# Mutating a nanobody against a DUF6916 domain-containing protein

The target is a DUF6916 domain-containing protein from Rhodothermales.

Target sequence: MSTLSKREHFEGKEGMTLKVHLDEQTTAELTQIDYNDKSNEQVDGFSAVFEGPVDQAFDQDLHRVEHPDAGPGELFLVPVVGGDPQKRHYELTVANLKDKPPGGDTKGE

Starting nanobody, numbered sequentially along the chain: QVQLQESGGGLVQAGGSLRLSCTTSGLTSRIAIYSWFRQAPGEEREFVGAINLNIGSTDYADSVKGRFTISRDNAKNTFYLQMNSLKTEDTAVYYCAAVVDPIFPGAPFKIYWGQGTQVTVSS

Predicted structure:
């Protein structure tokens, strides 16, 4: 499991710089610009939005990254539409099924 | 909105194998988690396993680890549950489920369920 996909690494971290490895010799730097809690009764989840340079665009995939606090790992980054045409925008979305749904001591409900 | 349809259930002898399929349609590009659950008669629905695309992980319930494998085929909008070394206690209705990130900004994740397919393991 990737230890990078924890809420604590992104909540309140707007301005943080993430390094993304595009290949063995090339990295892009992304800046976190947004964070949203997306949880419900059955799912624990959040999203974070990053902006980066237009000339180092990359496709949706599981990318090797370096988080300034948590170190190296992998994150699934998805290109999204942003407001600034001179920037590329990417979303990290993390979702986990809760072990115990609200109102019960059972999985699968 | 996402629709899910299971197939591949049936009767199998203990020690045997079976592969379930779950075909997805609708807003499939927004699916974050592909999962399987099961429910035996008189029991509550229990987690079997999941592929979490966001974190690149695959998890299984302890009771099925080493025997069951989840996989997916993006080109066919289908994910699978390969069940090996089946036991009578694996008898249940199996449900596929998808956790979806809705298009509407800021909306919480949603989970969608299939109708279920019966798996019966005889001794």
């Amino acid at each position: 499991m990737s230890t990078l996909s924890k809420r604590e690494h992104f909540e309140g971290k707007e301005g943080m710089t993430l390094k993304v490895h595009l290949d063995e010799q090339t990295t892009a730097e992304l800046t976190q610009i947004d964070y949203n809690d997306k949880s419900n009764e059955q799912v624990d989840g959040f999203s974070a939005v990053f902006e980066g340079p237009v000339d180092q665009a990359f496709d949706q995939d599981l990318h090797r990254v370096e988080h300034p606090d948590a170190g190296p790992g992998e994150l699934f980054l998805v290109p999204v539409v942003g407001g600034d045409p001179q920037k590329r925008h990417y979303e990290l979305t993390v979702a986990n099924l809760k072990d115990k749904p609200p109102g019960g001591d059972t999985k699968g409900e | 909105q996402v629709q899910l349809q299971e197939s591949g259930g049936g009767l199998v002898q203990a020690g045997g194998s079976l592969r379930l399929s779950c075909t997805t349609s609708g807003l499939t590009s927004r699916i974050a988690i592909y999962s399987w659950f099961r429910q035996a008669p008189g029991e509550e629905r229990e987690f079997v396993g999941a592929i979490n695309l966001n974190i690149g992980s695959t998890d299984y319930a302890d009771s099925v680890k080493g025997r069951f494998t989840i996989s997916r085929d993006n080109a066919k909008n289908t994910f699978y549950l390969q069940m090996n070394s089946l036991k009578t206690e694996d008898t249940a209705v199996y449900y596929c489920a998808a956790v979806v990130d809705p298009i509407f900004p800021g909306a919480p994740f949603k989970i969608y369920w299939g109708q279920g397919t019966q798996v019966t393991v005889s001794s």

All structures and outcomes below are computer predictions, and none has been checked by experiment.

## 1. Asn54Asp and Ile111His

In the nanobody's CDR2, Asn54 hydrogen-bonded to the backbone of target Thr93 and Ala95 and lay against Thr93 and Val94. In CDR3, Ile111 rested on target Gln42. Relative to the starting baseline, the two mutations were predicted to disfavor complex formation.

No reliable pose emerged. Aspartate lacks asparagine's hydrogen-bond donor and histidine is more polar than isoleucine, so either could have been responsible.

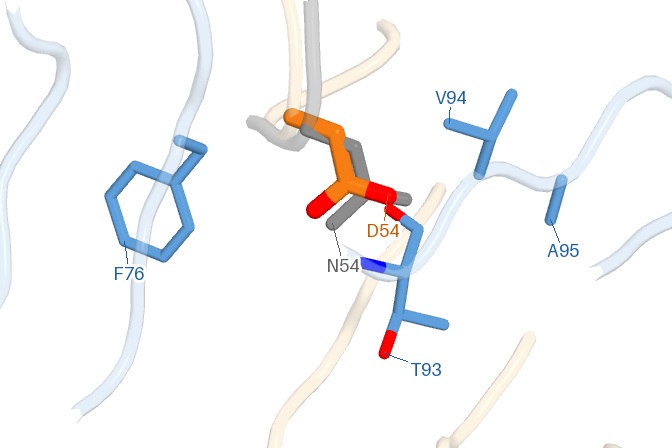
Asn54Asp near target Phe76, Thr93, Val94 and Ala95, with the old side chain gray, the new one orange and target residues blue. Only one of the repeated predictions is pictured each time, with dashes for its possible hydrogen bonds; the text counts only contacts that most of the models share.

## 2. Phe109Ile

Phe109 in CDR3 nestled among target Lys38, Val43, Gly45, Thr93, Val94 and Ala95, while its backbone hydrogen-bonded to Lys38 and Asn40. Against the baseline, Phe109Ile was predicted to make a poorer binder.

The complex could not be modeled confidently. A shorter, branched side chain probably could not fill the space occupied by the flat ring.

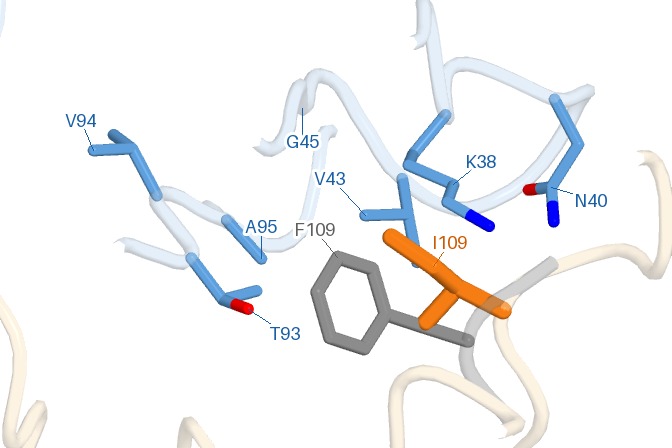
Phe109Ile with target Lys38, Asn40, Val43, Gly45, Thr93, Val94 and Ala95.

## 3. Pro105Arg

Pro105 in CDR3 had no lasting contact with the target. Predicted binding with Pro105Arg was stronger than the baseline's, and this variant became the baseline.

Arginine reached target Val49 and Glu91, and binder Pro108 settled against target Lys38. The long side chain likely added contact area, and its positive charge may have suited the acidic Glu91, although no salt bridge appeared.

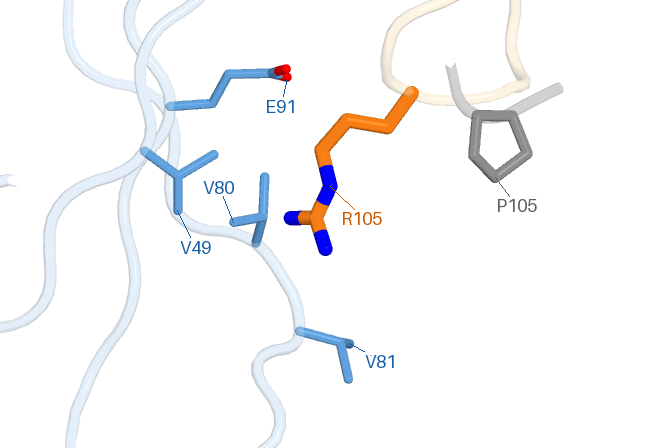
Pro105Arg near target Val49, Val80, Val81 and Glu91.

## 4. Ile55Leu and Gly106Val

Ile55 in CDR2 lay against target Thr3 and Ser5, while Gly106 in CDR3 grazed target Asn36, Asp37 and Lys38. When both mutations were modeled, the complex was essentially unaffected, and the baseline stayed.

Both new residues only brushed the target. Binder Arg105 traded target Val49 for Val80 and gained a backbone hydrogen bond to Lys38, so gains and losses may have canceled.

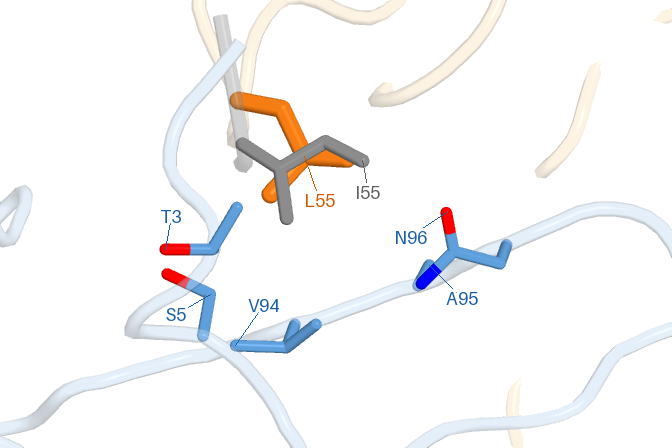
Ile55Leu near target Thr3, Ser5, Val94, Ala95 and Asn96.

## 5. Arg105Pro and Phe109Tyr

Binder Arg105 touched target Val49 and Glu91, and binder Phe109 filled its site between target Lys38 and Ala95. Relative to the baseline, the pair was predicted to strongly disfavor complex formation and was discarded.

There was no trustworthy pose. Restoring proline undid an earlier gain, which plausibly contributed, but the effect of tyrosine could not be separated.

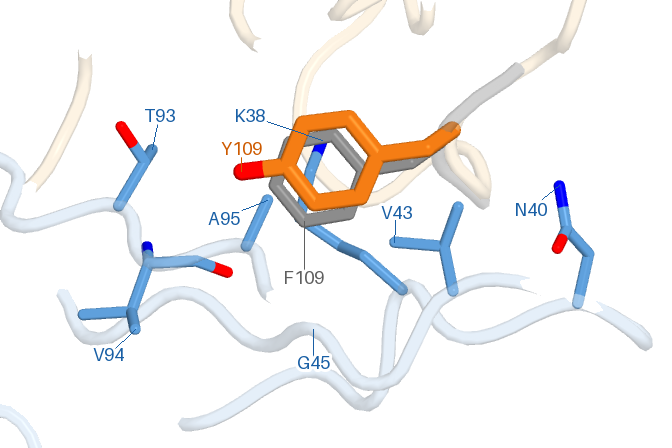
Phe109Tyr with target Lys38, Asn40, Val43, Gly45, Thr93, Val94 and Ala95.

## 6. Ile111Met

Binder Ile111 touched only target Gln42. Against the baseline, Ile111Met was predicted to make a better binder, and it was kept.

Methionine retained Gln42 and also reached target Leu97. Its longer, flexible side chain probably extended the hydrophobic contact around that leucine, which the binder's framework residues Phe37 and Phe47 also touched.

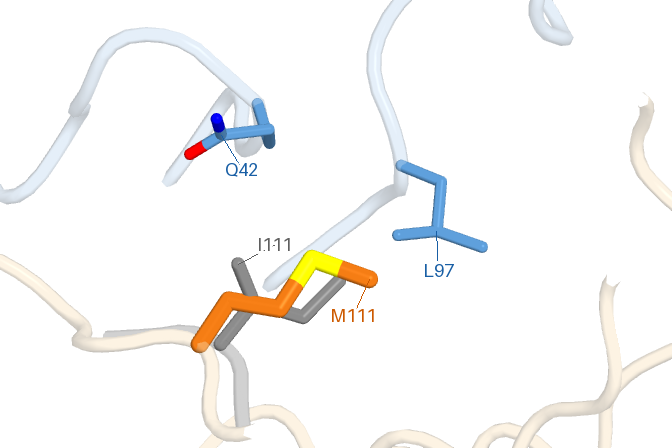
Ile111Met with target Gln42 and Leu97.

## 7. Val99Ile and Gly106Val

Val99 in CDR3 sat against target Val43, and binder Gly106 skimmed target Asn36, Asp37 and Lys38. Predicted binding was far weaker than the baseline's, so neither mutation was kept.

No dependable pose was found. Because Gly106Val had been tolerated in variant 4, crowding by the larger Ile99 was the likelier cause, though neither mutation was tried alone.

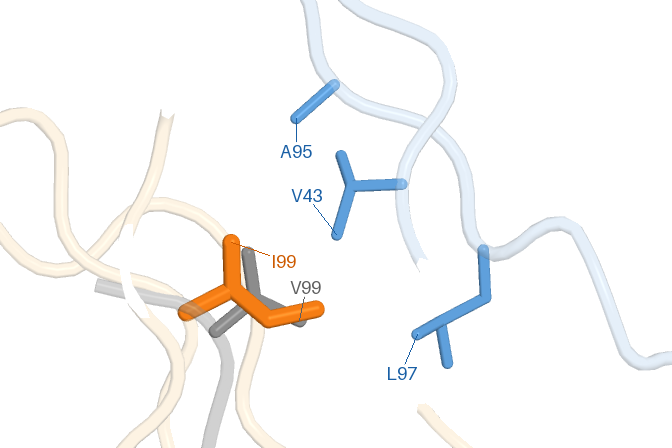
Val99Ile near target Val43, Ala95 and Leu97.

## 8. Ala32Leu and Gly106Ala

Ala32 in CDR1 made no consistent target contact, and binder Gly106 still only skimmed target Asn36, Asp37 and Lys38. When the pair was modeled, the complex was stabilized, giving a new baseline.

Leu32 reached target Thr93, Ala106 remained peripheral, and the pose shifted. Binder Asn54 moved from target Thr93 to Phe76, and binder Arg105 gained a backbone hydrogen bond to target Lys38. Binder Ile33 lost target Asn96, and binder Asn52 lost its bond to target Ala95. Leucine's added surface, a stiffer loop from alanine, or both may have helped.

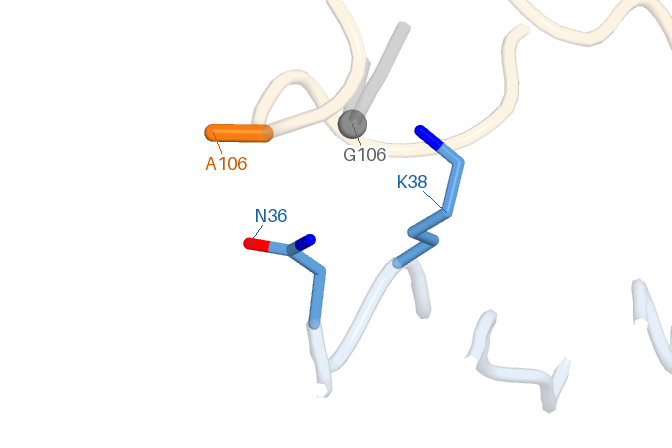
Gly106Ala near target Asn36 and Lys38.

## 9. Asn54Gln and Asp101Asn

Binder Asn54 now rested on target Phe76. Asp101 in CDR3 formed a salt bridge with target Lys38 but sat near the like-charged Glu91. Relative to the baseline, the mutations were predicted to favor complex formation, and both were adopted.

Gln54 kept Phe76 and hydrogen-bonded to target Thr93. Asn101 hydrogen-bonded to both Lys38 and Glu91, and binder Arg30 gained a salt bridge to Glu91. A neutral amide can partner either charge, so relieved repulsion may have contributed alongside glutamine's longer reach.

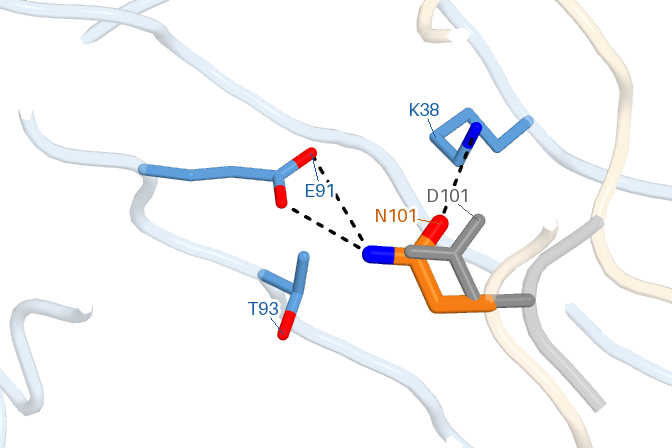
Asp101Asn with target Lys38, Glu91 and Thr93.

## 10. Asn52Phe

Asn52 in CDR2 by now only grazed target Ala95. Against the baseline, Asn52Phe was predicted to leave binding about unchanged, and it was not retained.

The ring merely brushed target Ala95, Asn96 and Lys100, apparently finding no pocket. Binder Phe37 gained contact with target Asp99, while binder Arg30 lost its salt bridge.

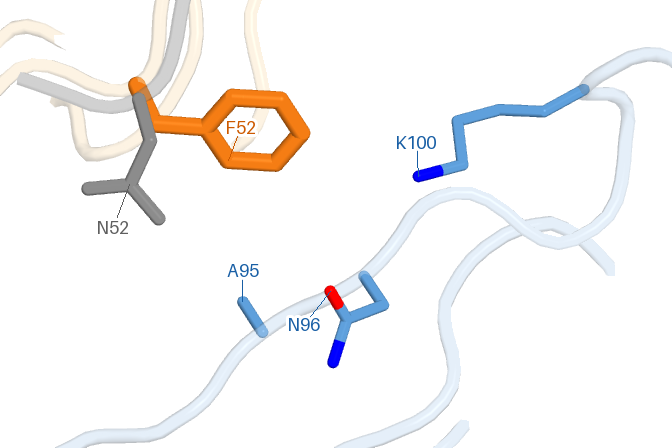
Asn52Phe near target Ala95, Asn96 and Lys100.

## 11. Leu53Ala and Phe109Tyr

Leu53 in CDR2 had no persistent target contact, while binder Phe109 still lay among target Lys38, Val43, Gly45, Thr93, Val94 and Ala95. Predicted binding was stronger than the baseline's, and both mutations were carried forward.

Tyr109 kept these contacts except Thr93 and added hydrogen bonds to the backbone of target Phe46 and Val94. Ala53 stayed clear of the target, binder Ile55 gained target Leu62 and Phe76, and binder Arg30 lost its salt bridge. The tyrosine hydroxyl plausibly helped, though Leu53Ala may also have mattered. The contrast with variant 5 suggested that the surrounding sequence was important.

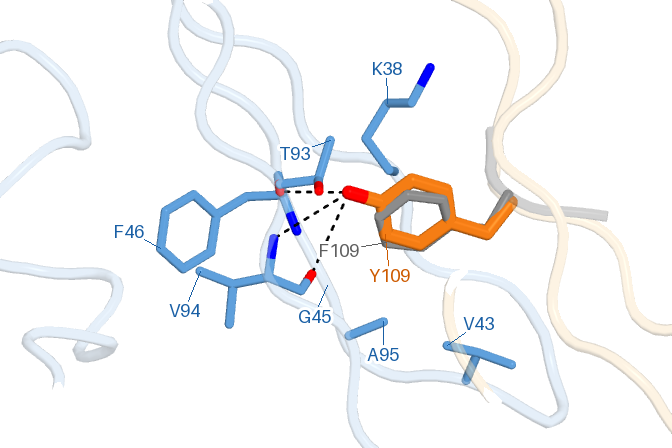
Phe109Tyr with target Lys38, Val43, Gly45, Phe46, Thr93, Val94 and Ala95.

## 12. Ala107Lys

Ala107 in CDR3 hydrogen-bonded to target Lys38 through its backbone. When Ala107Lys was modeled, the complex was largely unaffected, and alanine stayed.

Lysine preserved that bond and added nothing, as might be expected where the main chain makes the contact.

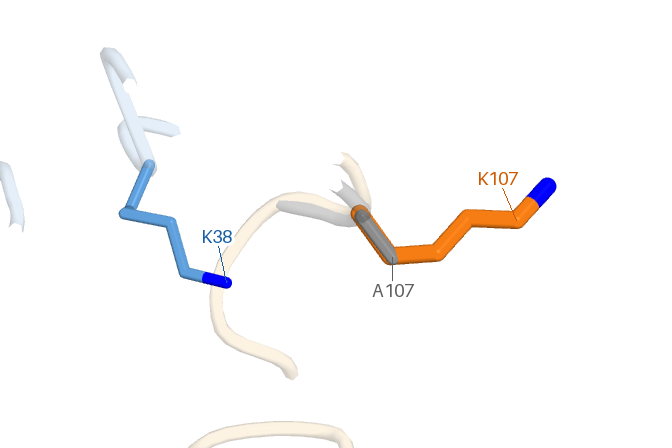
Ala107Lys beside target Lys38.

## 13. Asn101Tyr

Binder Asn101 hydrogen-bonded to target Lys38 and Glu91. Relative to the baseline, Asn101Tyr was predicted to disfavor complex formation and was dropped.

Tyrosine lay against target Lys38, Glu91 and Thr93 but hydrogen-bonded only to Glu91. Binder Leu32 lost target Thr93, binder Arg105 lost target Val49, and binder Tyr109 lost its bond to target Val94. The bulky ring probably displaced its neighbors.

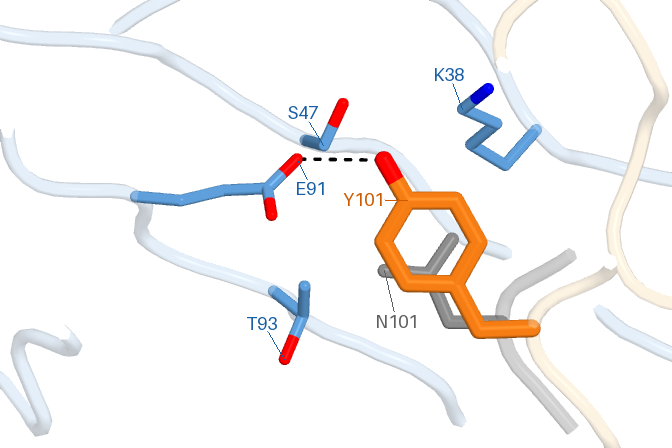
Asn101Tyr with target Lys38, Ser47, Glu91 and Thr93.

## 14. Gln54Phe and Asp59Ser

Binder Gln54 touched target Phe76 and hydrogen-bonded to Thr93, while Asp59, also in CDR2, had no stable target contact. Against the baseline, the pair was predicted to give an essentially unchanged binder and was set aside.

Phe54 lay against target Phe76 and Val78 but gave up the hydrogen bond, and Ser59 made no lasting contact. Binder Ile55 lost target Leu62, and binder Tyr109 no longer packed against target Val94. New hydrophobic contact may simply have offset these losses.

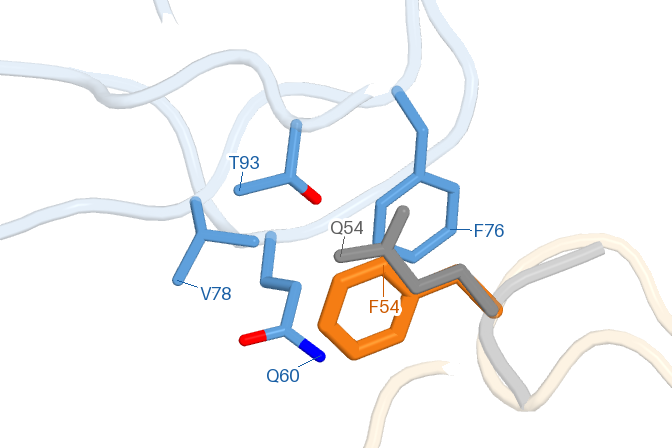
Gln54Phe near target Gln60, Phe76, Val78 and Thr93.

## 15. Arg30Tyr and Pro108Tyr

Arg30 in CDR1 no longer held a steady target contact, and Pro108 in CDR3 lightly touched target Lys38, Ser39 and Asn40. Predicted binding was much weaker than the baseline's, and neither mutation was kept.

Tyr30 found no partner, while Tyr108 pressed against target Lys38 and Asn40. Binder Ala106 gained a backbone bond to Lys38, and binder Tyr109 gained target Phe46 and Thr93. However, binder Asn101 and Arg105 lost their bonds to Lys38, and Arg105 left target Val49. Removing proline may have reshaped CDR3, although Arg30Tyr could share the blame.

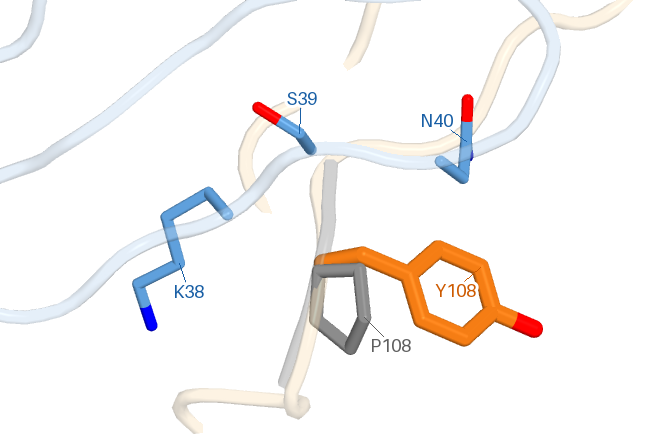
Pro108Tyr with target Lys38, Ser39 and Asn40.

## 16. Tyr109Asn

Binder Tyr109 lay among target Lys38, Val43, Gly45, Val94 and Ala95, hydrogen-bonding to Lys38, Asn40, Phe46 and Val94. When Tyr109Asn was modeled, the complex was greatly destabilized, so tyrosine stayed.

Asparagine kept only the contacts with Lys38 and Asn40, and binder Ile55 lost target Phe76. The small polar side chain likely left the ring's site empty, a loss for which the surviving backbone bonds could not compensate.

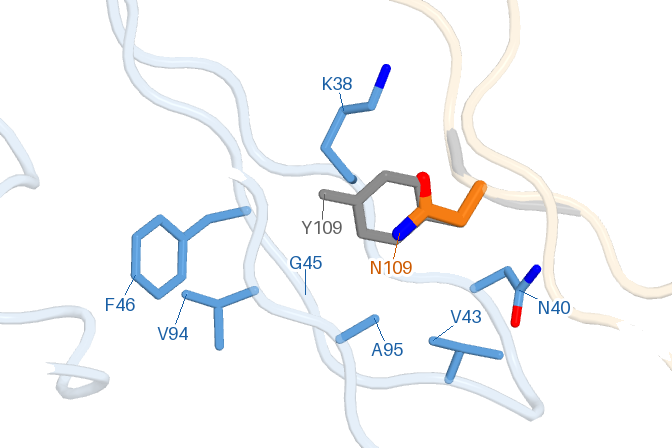
Tyr109Asn with target Lys38, Asn40, Val43, Gly45, Phe46, Val94 and Ala95.

## The best design and what the target wants

Variant 11 was the best overall, carrying Ala32Leu, Leu53Ala, Asn54Gln, Asp101Asn, Pro105Arg, Gly106Ala, Phe109Tyr and Ile111Met. It was predicted to bind far better than the starting nanobody, with a confidently modeled interface.

Final sequence: QVQLQESGGGLVQAGGSLRLSCTTSGLTSRILIYSWFRQAPGEEREFVGAINAQIGSTDYADSVKGRFTISRDNAKNTFYLQMNSLKTEDTAVYYCAAVVNPIFRAAPYKMYWGQGTQVTVSS

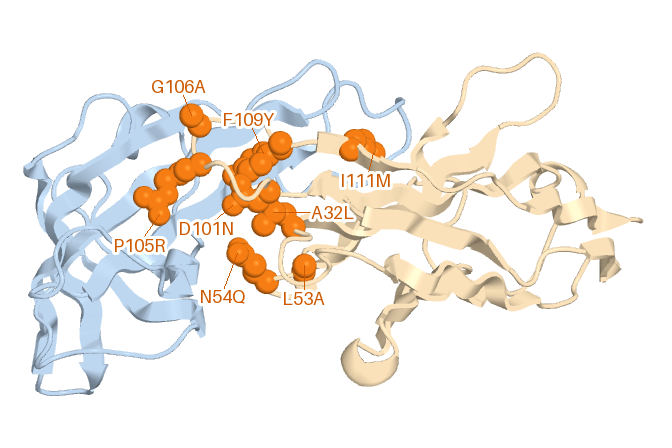
The whole final complex, with the target pale blue, the binder pale orange and side chains that differ from the start as orange spheres.

The predictions favored an aromatic anchor at binder position 109, with tyrosine in the best design also bonding to the target's backbone. Around it, the CDR3 main chain at 105, 107 and 109 held target Lys38. Position 101 appeared to suit a small neutral amide between target Lys38 and Glu91, while arginine at 105 reached target Val49.

The models also favored methionine at 111, which joined binder Ile33, Phe37 and Phe47 around target Leu97. Binder Leu32 and Gln54, each introduced as part of a pair, met target Thr93, and binder Ile55 covered target Leu62 and Phe76. Larger side chains at 52 and 107 brought no predicted gain.

The predictions argued against isoleucine or asparagine at 109 and tyrosine at 101. Less certainly, because these came in pairs, they disfavored enlarging Val99, replacing Pro108 or Arg30 with tyrosine, and introducing Asp54 or His111. Overall, they favored added reach that preserved the binder's aromatic anchor and its hydrogen bonds to target Lys38.